The binder covers a helical surface of the SH3 domain-binding glutamic acid-rich-like protein, where exposed aromatic and aliphatic side chains lie among polar and charged ones. It is a nanobody of 126 residues, numbered sequentially rather than by an antibody scheme.

Target sequence: MSEETKIRVQIYGSSVAGNIFVKSNQSWIEQVLKQRNINFSFVDVAADEDALKYMKRKNRGEKELPQIFVDGEYKGITKDFQEAVEFKEVDKFLGLENK

Starting binder: EVQLVESGGGVVQPGGSLRLSCAASGFSFNNYIMHWVRQAPGKGPEWVSSIFPYIDATLYADSVKGRFTISRDNSKNTLYLQMNSLRPEDTALYYCARTRLWDITDPSDLSTIDYSSQGTLVTVSS

Co-folded model of the target and the binder:
């Protein structure tokens, strides 16, 4: 597959989140990524049991949604991303610097 | 620096309407949950309403549901509160406030507010 078709950033979240704060956090992360022209995909752990198992295996015990993964590796939650946005360190946070 | 400057307070008769505005500067307005909070004379602060960035979801205290409408204009960095069917018990100092997205699990929990305005007085009396 060409490198241009690979989506490196995944947002693990839930399409059926009853908690409006989770829903808002998911949407906010997506909008920030879109505004920065960063390609991403949404991984719905409510609809994808294998994705839920993968997330739990890789996230070192984090239980909060949404979770941000890059190249299959856990990077953080909304708190971490918002701090990166506030300090203008989004590319560093995602590991996308020099790419 | 972060600034929140509200306006639109005043004296209004019961049943009347007012629209409050809150101008934000010094931060990325689109990245924060915004609130209206009020403090009646001799009482503690009371959460009134919240609005979320991007999803336009809104929350209201039971005491104001159906009468108050929160809104935001991200192009003008301005938060609004339309107050209809005002009652004497709505008399209070009204101020706007912000919280980070990760800080809030209960909008009535005012301890998550990191900045608030000075407030504008709304007096509802005949």
């Amino acid at each position: 597959m060409s490198e241009e078709t690979k989506i490196r950033v995944q947002i693990y979240g839930s399409s059926v989140a009853g908690n409006i704060f989770v829903k808002s956090n998911q949407s906010w992360i997506e909008q920030v990524l879109k505004q920065r022209n960063i390609n991403f995909s949404f991984v719905d752990v409510a609809a994808d049991e294998d994705a839920l198992k993968y997330m739990k295996r890789k996230n070192r015990g984090e239980k909060e949604l949404p979770q941000i993964f890059v190249d299959g590796e856990y990077k953080g939650i909304t708190k971490d991303f918002q701090e990166a946005v506030e300090f203008k360190e989004v590319d560093k946070f995602l590991g996308l610097e020099n790419k | 620096e972060v600034q929140l400057v509200e306006s639109g307070g005043g004296v209004v008769q019961p049943g009347g309407s007012l629209r409050l505005s809150c101008a934000a500067s010094g931060f990325s307005f689109n990245n924060y949950i915004m609130h209206w909070v009020r403090q009646a004379p001799g009482k503690g602060p009371e959460w009134v309403s919240s609005i979320f960035p991007y999803i336009d979801a809104t929350l209201y205290a039971d005491s104001v549901k159906g009468r108050f409408t929160i809104s935001r204009d991200n192009s003008k960095n301005t938060l609004y509160l339309q107050m209809n069917s005002l009652r004497p018990e709505d008399t209070a100092l009204y101020y706007c406030a912000r919280t980070r997205l990760w800080d809030i699990t209960d909008p009535s929990d005012l301890s998550t507010i990191d900045y608030s305005s000075q407030g504008t007085l709304v007096t509802v009396s005949s």

All structures here are predicted, and every verdict on binding is computed from their interfaces, not measured. Each variant makes one substitution in the baseline, the best design so far.

## Variant 1: Ala57Met

Q: Does Ala57Met reduce the binder's predicted affinity for the target?

A: Yes, predicted affinity falls. Ala57, in the binder's second loop (CDR2), rests against target Ile20. Methionine could in principle extend that hydrophobic contact, but this variant cannot be placed reliably on the target. Its long, flexible side chain may fit poorly in this setting.

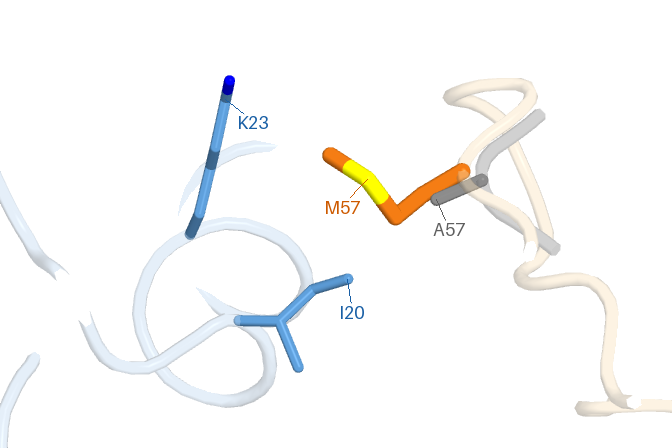
Ala57Met, with the old side chain in gray, the new one in orange, and target Ile20 and Lys23 in blue. Each close-up shows one of several predicted models, with close polar atoms joined by dashes; only those that persist from model to model count as bonds in the text.

## Variant 2: Pro107Leu

Q: What does Pro107Leu do to binding?

A: It is predicted to impair binding. Pro107, in the binder's third loop (CDR3), lies against target Phe21, whereas leucine yields no dependable complex. Proline rings pair well with aromatic faces and stiffen loops, and leucine may forfeit both benefits.

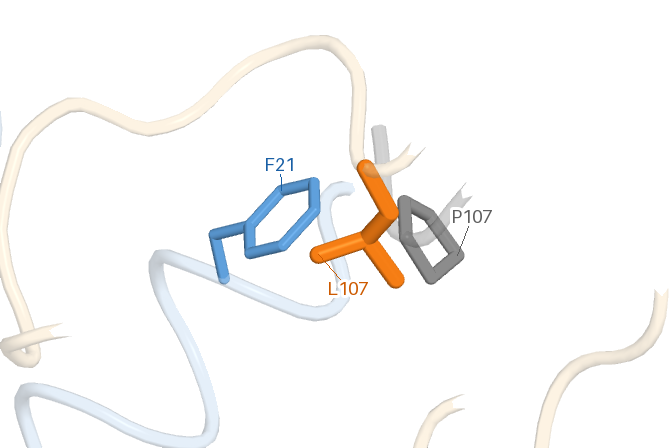
Pro107Leu beside target Phe21.

## Variant 3: Pro53Ile

Q: In which direction does Pro53Ile shift affinity?

A: Downward; affinity is expected to drop. Binder Pro53 only grazes target Ser24, yet with isoleucine the binding mode becomes uncertain. With so little contact to lose, the cost may lie in the shape of CDR2.

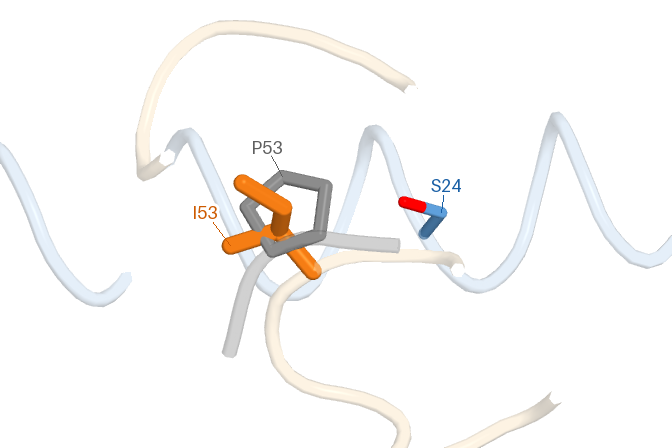
Pro53Ile near target Ser24.

## Variant 4: Asp106Tyr

Q: Would swapping the baseline for the Asp106Tyr variant improve the binder?

A: No, it is a predicted setback. Asp106 in CDR3 makes glancing contact with target Phe21. Tyrosine might seem a natural partner for that ring, but no convincing arrangement emerges. The aspartate may instead help the loop hold its shape.

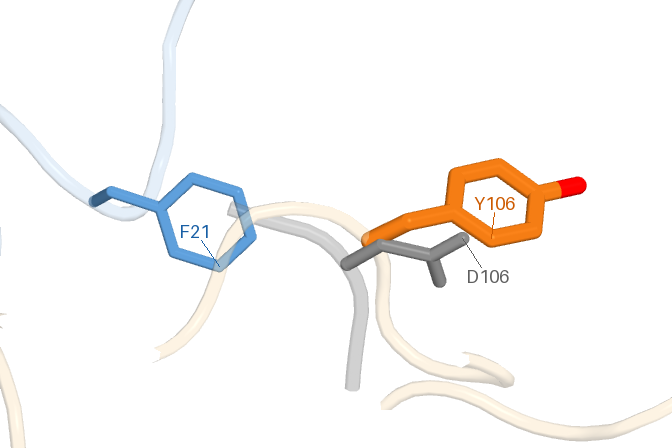
Asp106Tyr with target Phe21.

## Variant 5: Tyr54Gln

Q: With Tyr54Gln, does the binder become less sticky toward the target?

A: Yes, it is modelled as less sticky. Tyr54 in CDR2 leans on target Trp28 and Gln31, and with glutamine the docking is unresolved. Glutamine can still form hydrogen bonds, so the likely loss is the broad aromatic surface that suits a tryptophan neighbour.

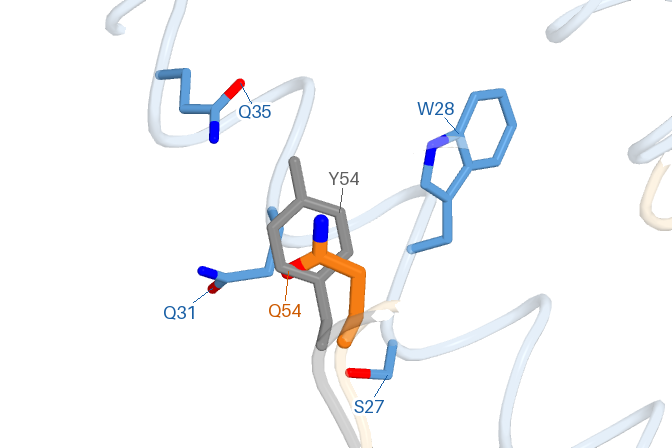
Tyr54Gln among target Ser27, Trp28, Gln31 and Gln35.

## Variant 6: Arg100Tyr

Q: Does Arg100Tyr reduce affinity for the target?

A: Yes, it reduces computed affinity. Arg100 in CDR3 lies along target Gln82 and forms a salt bridge with target Glu86. The tyrosine variant has no trustworthy placement, plausibly because a neutral ring cannot replace that charge pairing.

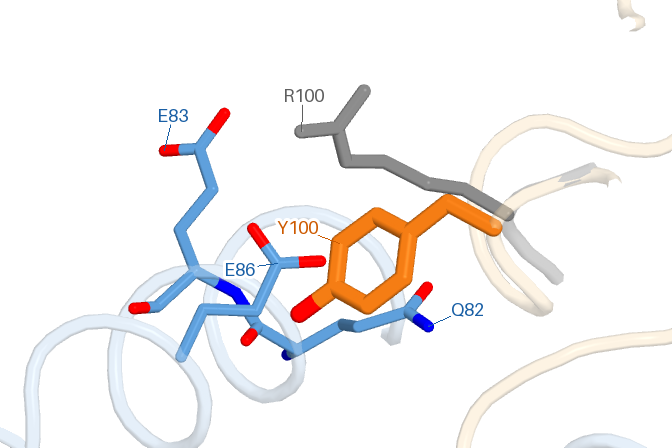
Arg100Tyr laid onto the earlier design's pose, with target Gln82, Glu83 and Glu86.

## Variant 7: Trp102Tyr

Q: How does Trp102Tyr affect binding?

A: It enhances predicted binding, and the variant becomes the baseline. Trp102 in CDR3 sits against target Lys79 and Gln82. Tyrosine keeps both contacts and adds target Thr78. The smaller ring may settle more easily against this helix while still offering a flat face to its long side chains.

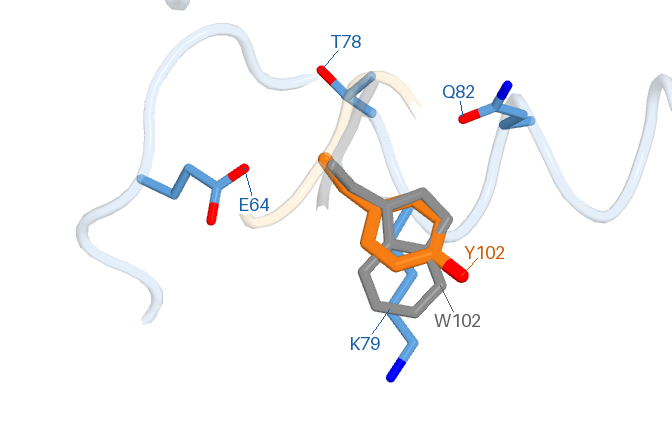
Trp102Tyr with target Glu64, Thr78, Lys79 and Gln82.

## Variant 8: Ala57Ile

Q: Which way does Ala57Ile move affinity in the Trp102Tyr baseline?

A: Sharply downward, by prediction. The binder's alanine meets target Ile20, but isoleucine leaves the complex poorly defined. A branched side chain may be hard to accommodate as this baseline sits, though the contacts do not establish a cause.

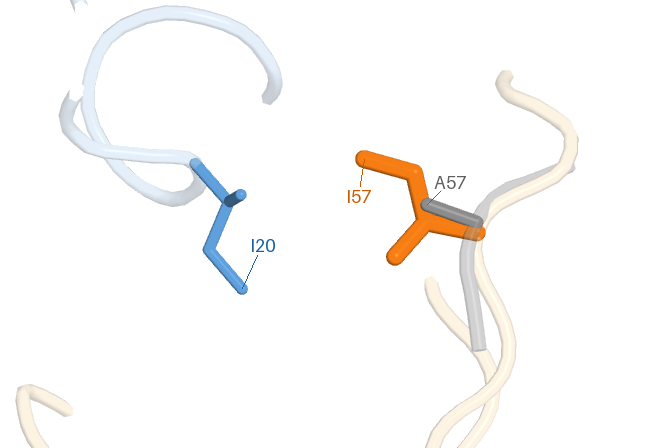
Ala57Ile beside target Ile20.

## Variant 9: Tyr32Thr

Q: Would the Tyr32Thr variant improve on the baseline?

A: No, it is a large computed setback. Tyr32, in the binder's first loop (CDR1), hydrogen-bonds to target Glu86. With threonine, no credible bound structure appears. Threonine also carries a hydroxyl, but probably too near the backbone to span the gap.

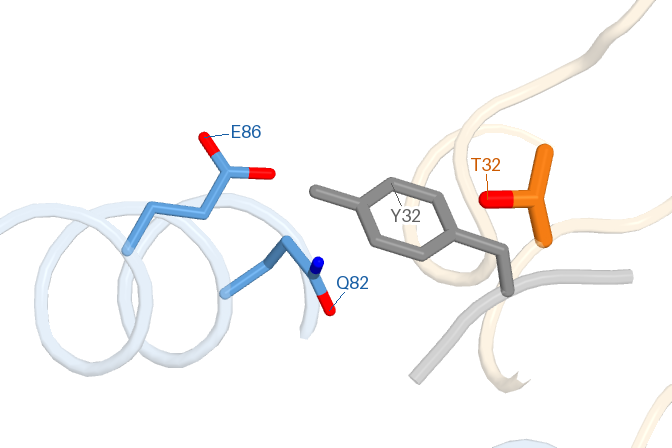
Tyr32Thr with target Gln82 and Glu86.

## Variant 10: Phe29Leu

Q: Does Phe29Leu make the binder less sticky?

A: No, it is predicted to be stickier, so Phe29Leu joins Trp102Tyr in the baseline. Neither side chain at this CDR1 position touches the target consistently. Elsewhere, binder Leu101 gains packing against target Gln82, while binder Tyr102 loses its contact with target Thr78. The benefit is presumably indirect, perhaps from internal repacking that adjusts the loops.

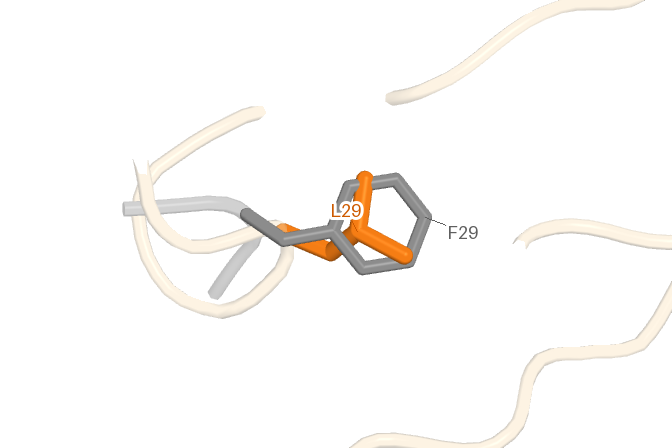
Phe29Leu, with no target residue close enough to be drawn.

## Variant 11: Pro53Tyr

Q: Does Pro53Tyr lower the binder's affinity?

A: Yes, expected affinity falls steeply. Binder Pro53 just brushes target Ser24, and with tyrosine the binder's position is in doubt. A large ring may crowd the interface, and removing proline may also loosen CDR2.

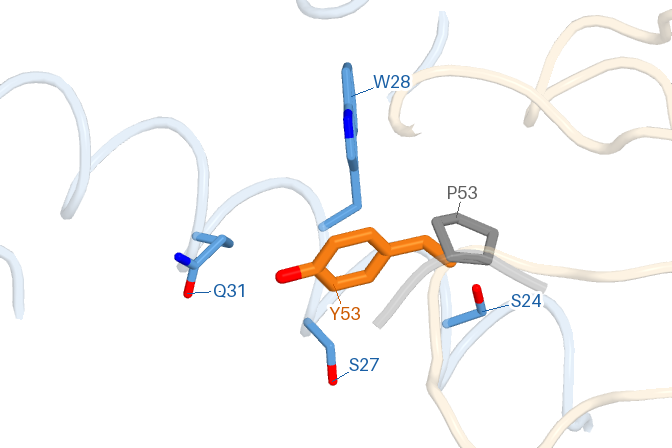
Pro53Tyr among target Ser24, Ser27, Trp28 and Gln31.

## Variant 12: Arg100Gln

Q: What effect does Arg100Gln have on binding?

A: It severely impairs modelled binding. The binder's arginine engages target Gln82 and Glu86, while glutamine gives no reliable docking. Glutamine is flexible and polar but, like tyrosine, uncharged, which suggests that the salt bridge to Glu86 matters.

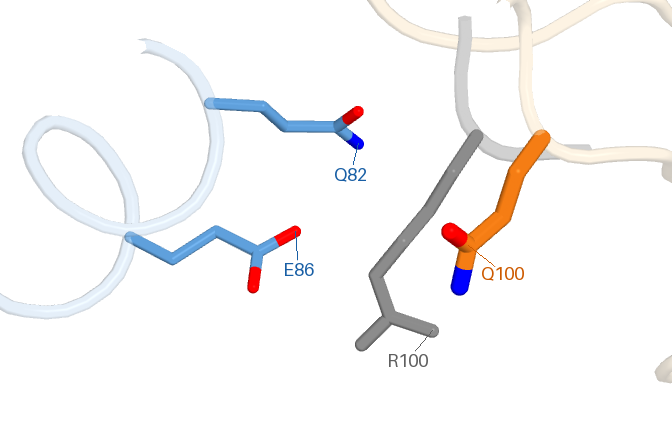
Arg100Gln facing target Gln82 and Glu86.

## Variant 13: Asn30Arg

Q: In which direction does Asn30Arg shift affinity?

A: Downward; predicted affinity drops. Asn30 in CDR1 skims target Trp28, and arginine touches both Trp28 and target Gln35 only lightly. The longer side chain gains no firm interaction, but these contacts do not explain the decline.

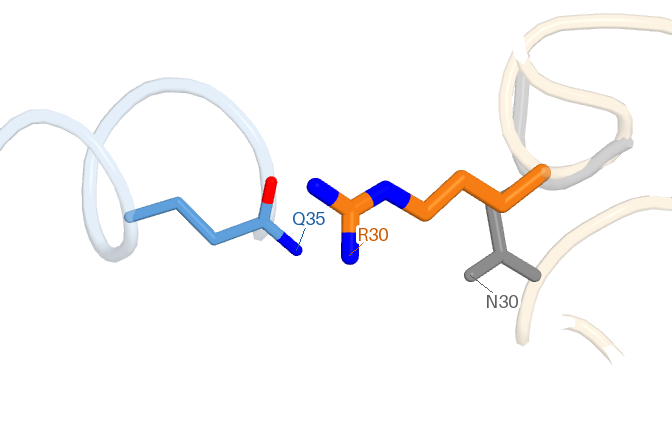
Asn30Arg near target Gln35.

## Variant 14: Pro53Leu

Q: Would replacing the baseline with the Pro53Leu variant be an improvement?

A: No, the prediction is a major setback. Where the binder's proline lightly meets target Ser24, leucine presses against target Trp28. Next door, binder Tyr54 gains contact with target Ser27 but loses a hydrogen bond to target Gln35. The new packing seems to come at the price of a disturbed loop.

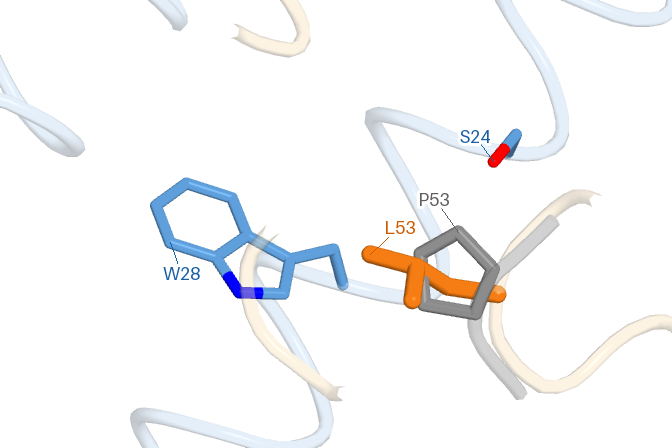
Pro53Leu with target Ser24 and Trp28.

## Variant 15: Leu101Asn

Q: With Leu101Asn, does the binder become less sticky?

A: Yes, it is computed to be far less sticky. Leu101 in CDR3 nestles against target Trp28 and Gln82, and its backbone hydrogen-bonds to Gln82. The asparagine variant finds no well-supported position. Although similar in size, a polar amide is probably a poor replacement for hydrocarbon against the tryptophan.

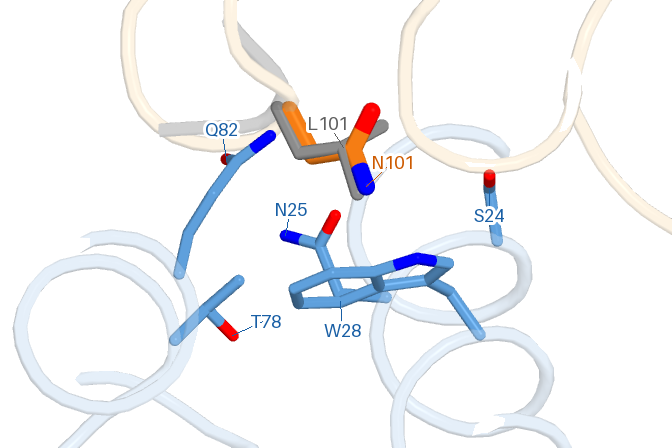
Leu101Asn among target Ser24, Asn25, Trp28, Thr78 and Gln82.

## Variant 16: Ala57Ile

Q: Does Ala57Ile reduce affinity in the Phe29Leu/Trp102Tyr baseline?

A: No, it raises predicted affinity and is kept. Alanine's packing against target Ile20 gives way to light isoleucine contacts with target Ile20 and Lys23, and the backbone of binder Leu101 gains a hydrogen bond to target Asn25. This suggests a small shift in how the binder sits. The same substitution fares far worse in variant 8, which lacks only Phe29Leu, so its effect appears to depend on that residue.

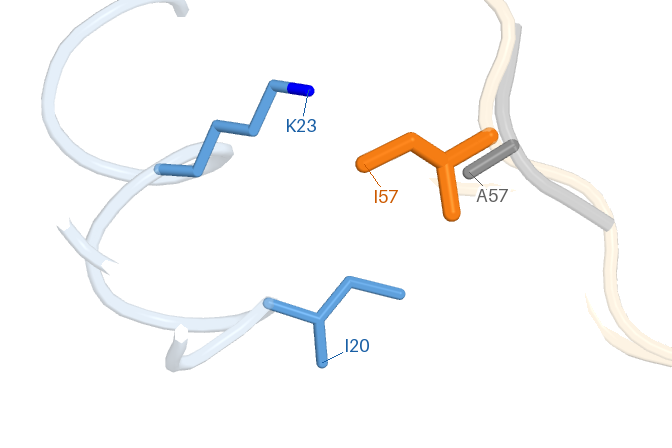
Ala57Ile with target Ile20 and Lys23.

## The resulting design

The best design overall is Phe29Leu/Ala57Ile/Trp102Tyr. Its interface is modelled with confidence, and its predicted binding is far better than that of the starting binder.

Final sequence: EVQLVESGGGVVQPGGSLRLSCAASGFSLNNYIMHWVRQAPGKGPEWVSSIFPYIDITLYADSVKGRFTISRDNSKNTLYLQMNSLRPEDTALYYCARTRLYDITDPSDLSTIDYSSQGTLVTVSS

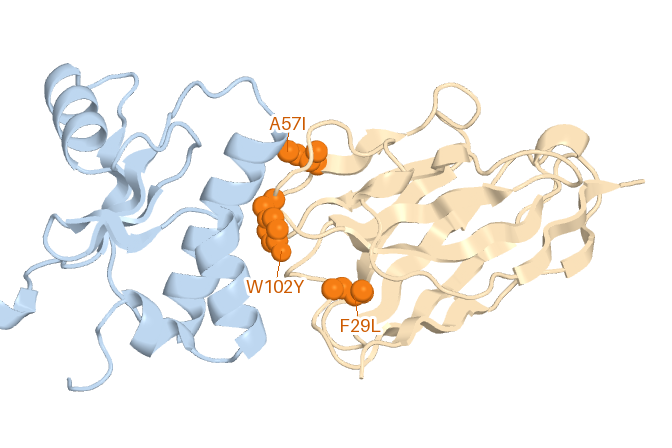
The final complex, with the target in pale blue, the binder in pale orange and the Phe29Leu/Ala57Ile/Trp102Tyr side chains as orange spheres.

## What this target wants

The predictions favor nonpolar cover for the target's exposed hydrophobic residues. Binder Ile33, Phe52, Ile104 and Pro107 gather around target Phe21, with Phe52 also reaching Ile20. Target Trp28 is met by the binder's aromatic Tyr54, aliphatic Leu101, rigid Pro53 and hydrogen-bonding Asn31.

On the more polar helix, they favor a positive charge at binder position 100 and a long hydrogen-bond donor at 32, both directed at target Glu86. At binder position 102, tyrosine is preferred to tryptophan against target Lys79 and Gln82. Leucine at 29 appears to help indirectly, and isoleucine at 57 is favored only alongside it.

The predictions argue against replacing the binder's prolines at 53 and 107, neutralizing Arg100, or trading Tyr32, Tyr54 or Leu101 for small or amide-bearing polar side chains. They also discourage assuming that a light contact leaves room for bulk, since the larger residues tried at binder positions 30, 53 and 106 all fare worse.